The target was the ligand binding domain-containing protein of an AsnC/Lrp transcription regulator from Actinomycetes.

Target sequence: MITAIVMIHAEAARIPETAQALADLEGVAEVYSCAGDVDLIAVVRVRDHEQIAEVVTQRINKTAGVLRTDTHIAFKSYARADVEAGFSIGE

Starting minibinder: SVEEEDKRIAERYLDILIRIVEAIVDDPKLKRKYLNIFRRLRRNGVDPSDIGELKRARDELRRNGYHDIASITQGLIEVLERMERRQ

Predicted structure:
């Protein structure tokens, strides 16, 4: 469970199609459409650090409409305090 | 130890950098240059004395449009800077 955040500049005319194609890729957990400098953000989740390279280079960058990517590797995630997140819902 | 953990993280950055250079750098001379740099650092054990070389590589990669490689190189630099501050 290794996470990378991939910031994507995409062809404006194709953003909905590009976003859906990216979301369907193996190793891509989520895709967000953004307003601002970055068009899309993809969350990559894989089991092996070397798989990040495969997903970015062979899948994301080969998707029609993707113009440029910037990849940031996450080695640790922090959640909001477990007391608050765990459970106001009452498990 | 914390020092061994940061060293392991730096090695994983280099493993990823090597694979991305292999995959996306089309110019044979640039590909060989960066593979040679990153493989040497991986083999020899990267440490804070390599920060200057990595900063120059990051800047050159960014200028040549290799934004993923530059961003990941910056992450490696930050790990090494953290190691340096701890000493």

None of these binders was made or tested, so every structure and binding effect described here is a prediction.

## Variant 1: R12Y + Y13H + D15E + I72M

The predicted outcome of R12Y + Y13H + D15E + I72M was no real change in binding. Three substitutions lay in the binder's first helix and I72M in its fourth. Neither the starting design nor this variant could be placed reliably on the target, so there were no contacts to compare. The starting design remained the incumbent, the best design so far.

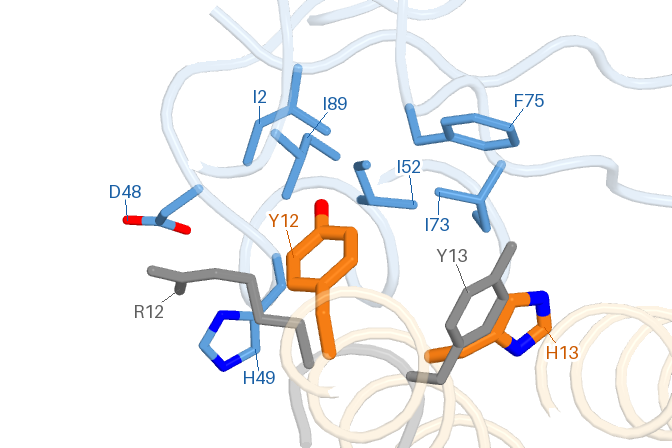
R12Y and Y13H with target H49, I52, I73 and F75, showing old side chains in gray, new ones in orange and target residues in blue. Here and below, any dashes link polar atoms that lie close in one sampled model; only those that persist from model to model count as bonds in the text.

## Variant 2: I9E + D15E + A23F + I72L

One would expect I9E + D15E + A23F + I72L to bind more weakly than the incumbent. The first helix gained a negative charge at position 9 and a bulky ring at 23, alongside two conservative swaps. With the docking still uncertain, no single substitution could be blamed, and all were dropped.

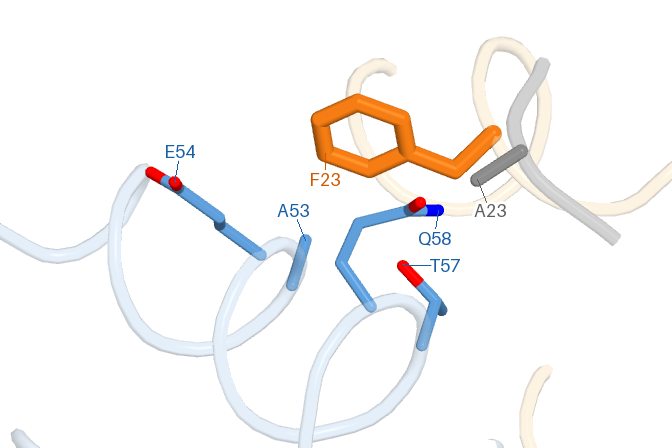
A23F with target A53, E54, T57 and Q58.

## Variant 3: S71W

S71W diminished predicted affinity. It replaced a small hydroxyl side chain in the binder's fourth helix with the largest aromatic one. Bulk may have been unwelcome there, but no dependable binding mode emerged to show why. The serine stayed.

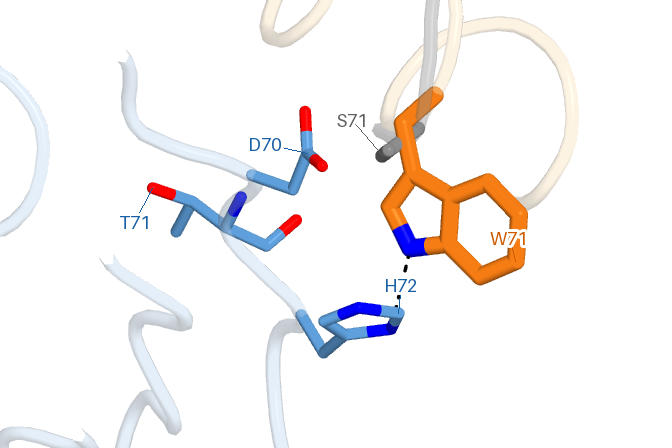
S71W with target D70, T71 and H72.

## Variant 4: E84K

The computed effect of E84K on binding was essentially nil. Reversing this charge near the end of the fourth helix left the binder's placement unresolved, and the substitution was not kept.

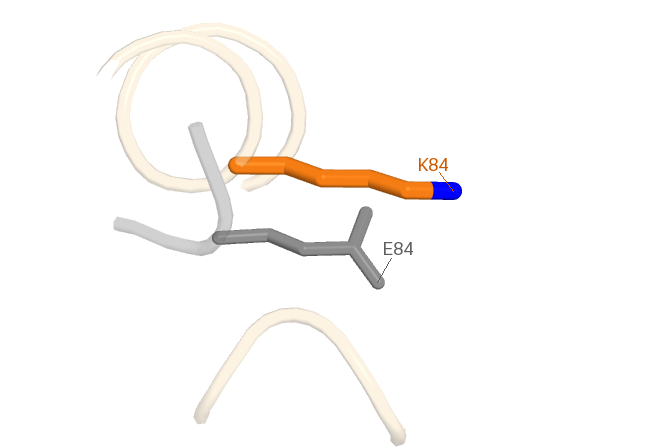
E84K, with no target residue close enough to draw.

## Variant 5: R19Y

For R19Y, modelled affinity roughly matched the incumbent's. The arginine, in the first helix, had no reliably assigned partners, whereas the tyrosine rested against target H49 and E50. A definable contact brought no clear advantage, and the starting design stayed in place.

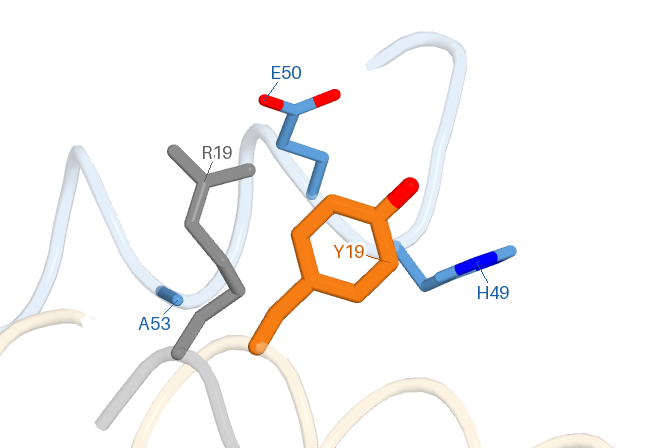
R19Y with target H49, E50 and A53.

## Variant 6: R12S + R19I + I20V + S71K

With R12S + R19I + I20V + S71K, the binder was predicted to grip the target less well. The first helix lost two positive charges and some hydrophobic bulk, while the fourth gained a long lysine. The complex was too uncertain to explain the loss, and the set was discarded.

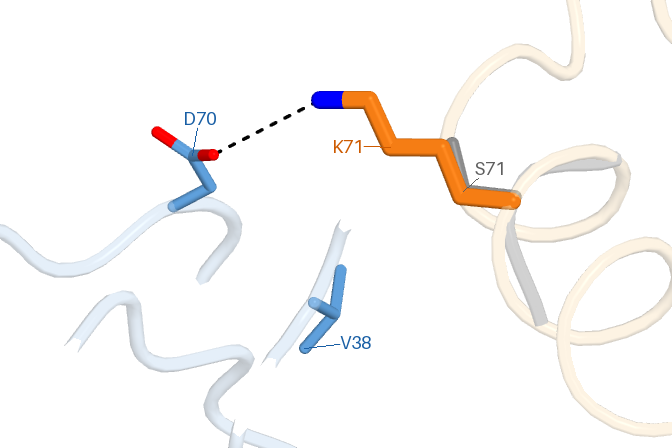
S71K with target V38 and D70, the old binder laid onto the new pose.

## Variant 7: A10L

A10L produced a predicted gain in binding. The binder now had a defined position on the target, with its I20 against target A53 and T57. Yet the new leucine, in the first helix, made no lasting contact with the target. Leucine suits helices and offers more hydrophobic surface than alanine, so it may have helped indirectly by steadying the binder's fold. This variant became the incumbent.

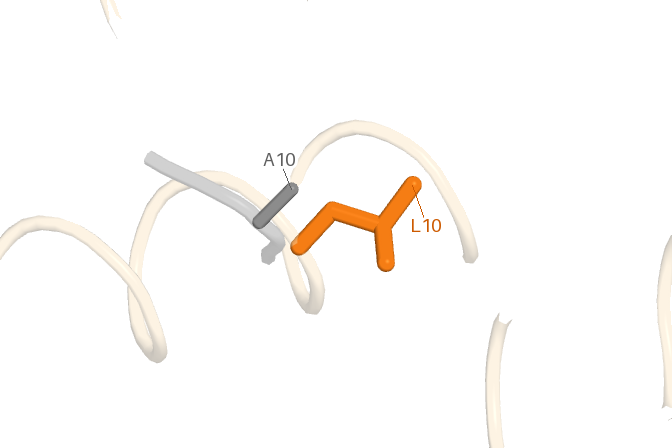
A10L, with no target residue close enough to draw.

## Variant 8: I20F

One would expect I20F to bind far more tightly than the incumbent. From the first helix, isoleucine had reached target A53 and T57. Phenylalanine kept both and added I52 and V56 on the same target helix, plus T71 on a strand. The larger ring probably filled a mostly nonpolar patch between helix and strand that isoleucine had only partly covered.

Meanwhile, binder S71 traded a hydrogen bond with the backbone of target T71 for one with target D70. I20F was carried forward on top of A10L.

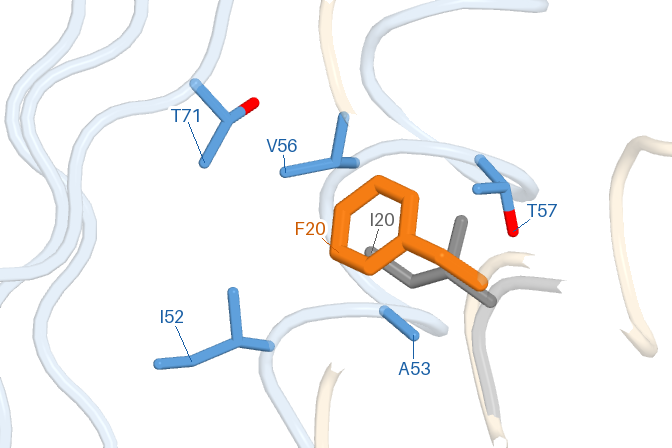
I20F with target I52, A53, V56, T57 and T71.

## Variant 9: R12T + Y13F + I16T + F20Y

R12T + Y13F + I16T + F20Y lowered predicted affinity. All four lay on the first helix's contact face. Shortening R12 kept target H49 but lost F75, while F13 retained the tyrosine's contacts with target I73 and F75. T16 held on to target I73 and exchanged H49 for I52. Y20 formed a hydrogen bond with target T71 but no longer reached I52.

Elsewhere, binder V79 met target F75, and binder I72 lost target I73. Adding hydroxyls to a largely hydrophobic surface may have cost more than the new bond repaid, though the substitutions could not be separated. None was kept.

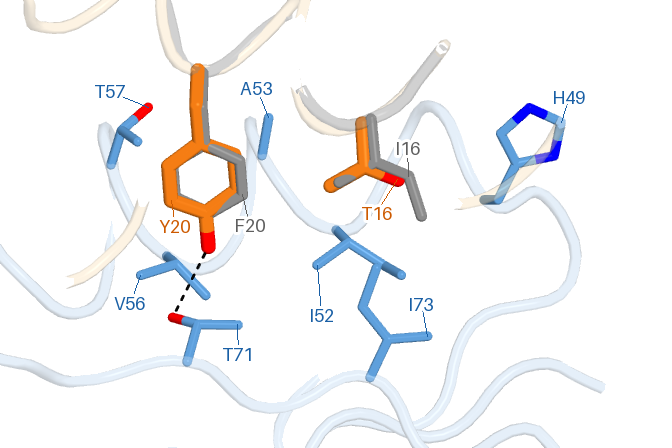
F20Y and I16T with target H49, I52, A53, V56, T57, T71 and I73.

## Variant 10: R19D + I24G + D26E + R32E

The modelled effect of R19D + I24G + D26E + R32E was favorable. R19 had formed a salt bridge with target E50; aspartate gave that up, hydrogen bonding to target H49 while still lying against E50. Glycine at 24 only grazed target T57, where isoleucine had sat snugly. Positions 26, in a loop, and 32, in the second helix, had no persistent target contacts before or after.

The surroundings adjusted too. Binder D15 lost its hydrogen bond to target H49 but also escaped a close approach to the like-charged E50. Binder A23 left target T57 and made a backbone hydrogen bond to Q58, binder D68 bonded to target N61, and binder S71 settled against target D70. The gain may have come from this overall reseating, and no one substitution could claim it. All four joined the incumbent.

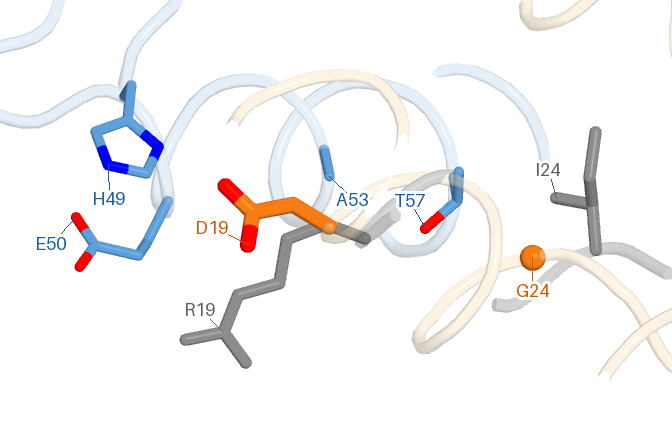
R19D and I24G with target H49, E50, A53 and T57.

## Variant 11: I9E + D19Y + A23G + H67N

For I9E + D19Y + A23G + H67N, computed affinity fell below the incumbent's. Glutamate at 9 still touched target F75, but put a charge against a nonpolar ring. Y19 stayed on target E50 without the hydrogen bond to H49. G23 preserved the backbone bond to target Q58, and in the fourth helix, N67 lay against target D70 where histidine had met R68.

Binder D68 gained contact with target D70 but lost its bond to N61. Binder D15 slipped off target H49, and binder S71 no longer nestled against D70. These scattered losses plausibly added up, and the set was dropped.

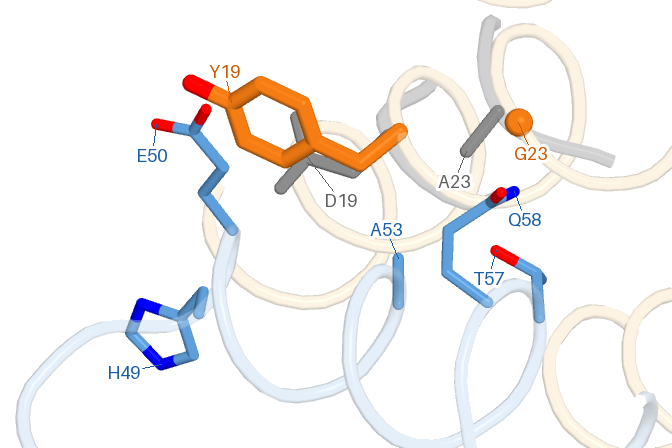
D19Y and A23G with target H49, E50, A53, T57 and Q58.

## Variant 12: L30K

With L30K, the binder was predicted to hold the target about as well as before. Neither leucine nor lysine at this second-helix position engaged the target consistently, which probably explains why a charge was tolerated. The incumbent stood.

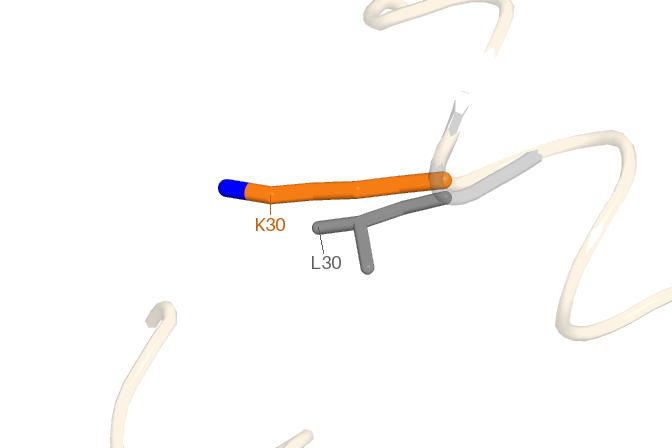
L30K, with no target residue close enough to draw.

## Variant 13: S71H

The predicted result of S71H was a large loss of binding. Serine had sat against target D70 and hydrogen bonded to it. Histidine still touched D70 but bonded instead to target H72, which it also leaned on. Tryptophan here had fared poorly too, as had the set containing lysine, suggesting that this spot suited a small side chain able to bond to D70. Serine was retained.

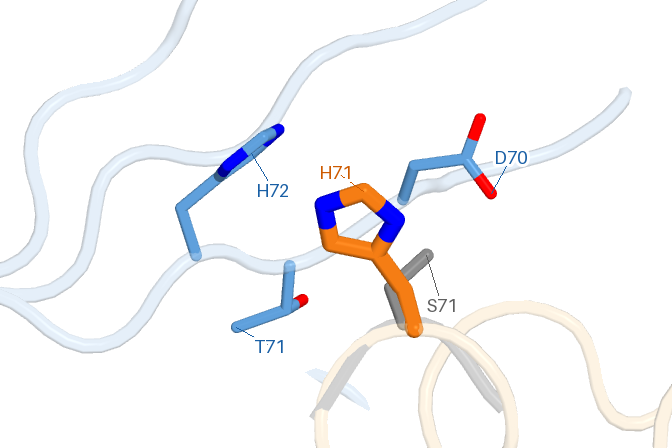
S71H with target D70, T71 and H72.

## Variant 14: A23S

One would expect A23S to bind about as tightly as the incumbent. The backbone hydrogen bond to target Q58 survived, and the new hydroxyl added one to target T57. Such a bond replaces bonds to water, so it may have yielded little net benefit. Alanine stayed.

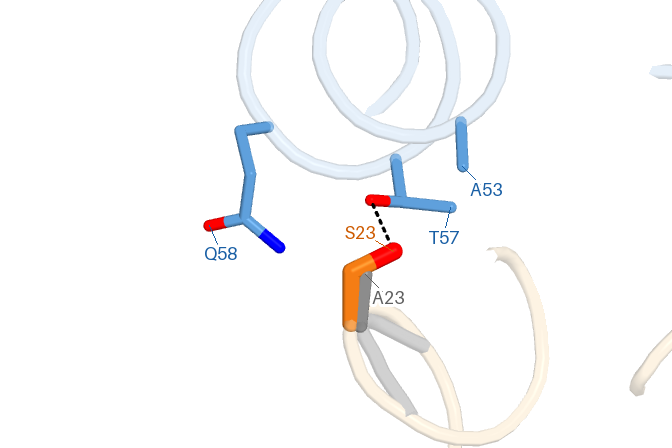
A23S with target A53, T57 and Q58.

## Variant 15: I9K + F20P + D68Y + I72F

I9K + F20P + D68Y + I72F sharply reduced predicted affinity, and the binder could no longer be docked with any certainty. Every replaced residue had been at the interface: I9 on target F75, F20 in its nonpolar patch, and I72 on target T71 and I73. D68 had hydrogen bonded to target N61, T69 and T71, and to the backbone of D70 and T71.

Proline removes the ring and tends to break a helix, while tyrosine cannot mimic a compact carboxylate. Either could have been damaging, but neither was isolated. The variant was set aside.

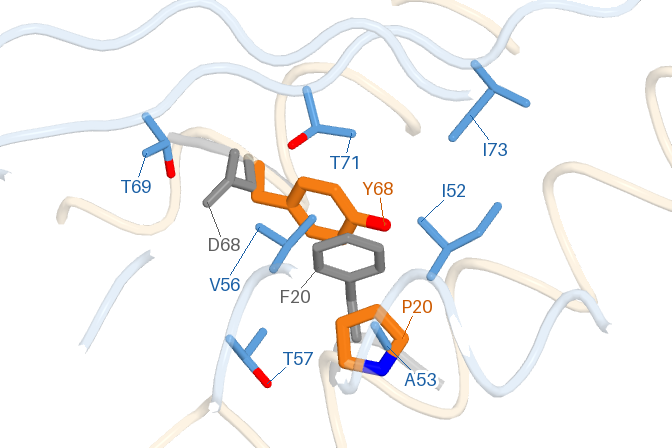
D68Y and F20P with target I52, A53, V56, T57, T69, T71 and I73, the variant laid onto the earlier design's pose.

## Variant 16: F20K

The computed effect of F20K was strongly unfavorable. Phenylalanine had covered target I52, A53, V56, T57 and T71; with lysine, no credible binding arrangement remained. Burying a charge there would be costly, and this lone substitution supported the idea that F20 was a hydrophobic anchor. F20 stayed.

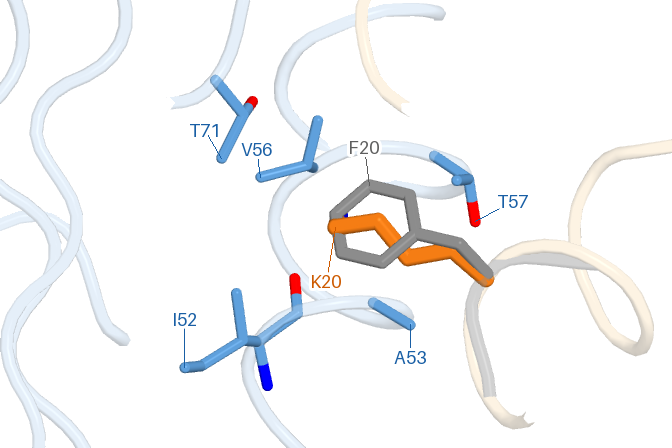
F20K with target I52, A53, V56, T57 and T71, the variant laid onto the earlier design's pose.

## Variant 17: I16L

For I16L, modelled affinity decreased. Leucine kept the isoleucine's contacts with target H49 and I73 and added I52, but binder Y13, a helical turn away, lost target I73. The two side chains differ only in branching, so shape probably mattered more than hydrophobicity alone. Isoleucine was retained.

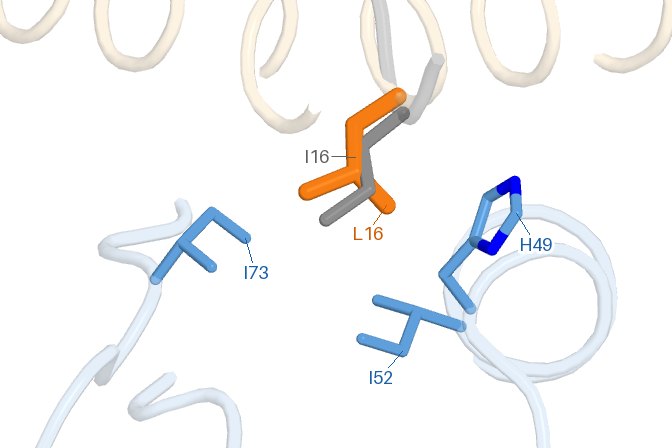
I16L with target H49, I52 and I73.

## The final design

The best design was variant 10, carrying A10L + R19D + I20F + I24G + D26E + R32E. It was predicted to bind far better than the start, with a confidently modelled interface.

Final sequence: SVEEEDKRILERYLDILIDFVEAGVEDPKLKEKYLNIFRRLRRNGVDPSDIGELKRARDELRRNGYHDIASITQGLIEVLERMERRQ

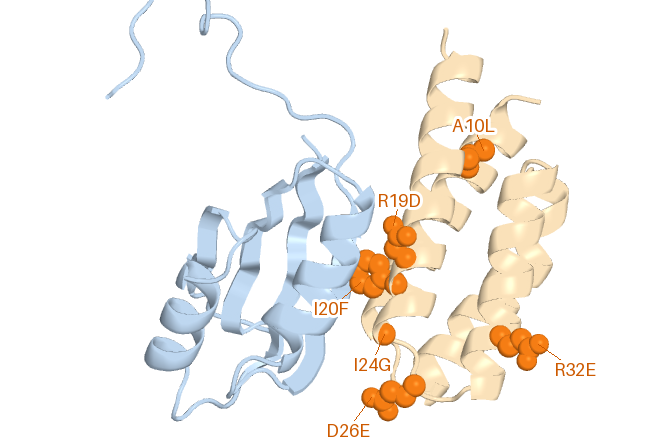
The whole final complex, with the target pale blue, the binder pale orange and the side chains that differ from the start as orange spheres.

## What this target wants

The predictions favored a binder that used its first and fourth helices, anchored by phenylalanine at position 20 against target I52, A53, V56, T57 and T71. Binder I9, Y13, I16 and I72 extended the hydrophobic face across target T71, I73 and F75, with binder R12 lying on target I2 and F75. Leucine at 10 helped without steady target contact.

Around that core, the models favored short polar side chains: serine at 71 for target D70, and aspartate at 68 for target N61 and the T69 to T71 strand. Aspartate at 19 bonded to target H49, although neither aspartate was tested alone. Alanine or serine served at 23, where the backbone bonded to target Q58.

The predictions argued against lysine at 20, bulky side chains at 71 and leucine at 16. Less directly, they disfavored making the hydrophobic face more polar or putting proline in it. Extra contacts were no guarantee of better predicted binding, especially when they displaced existing ones.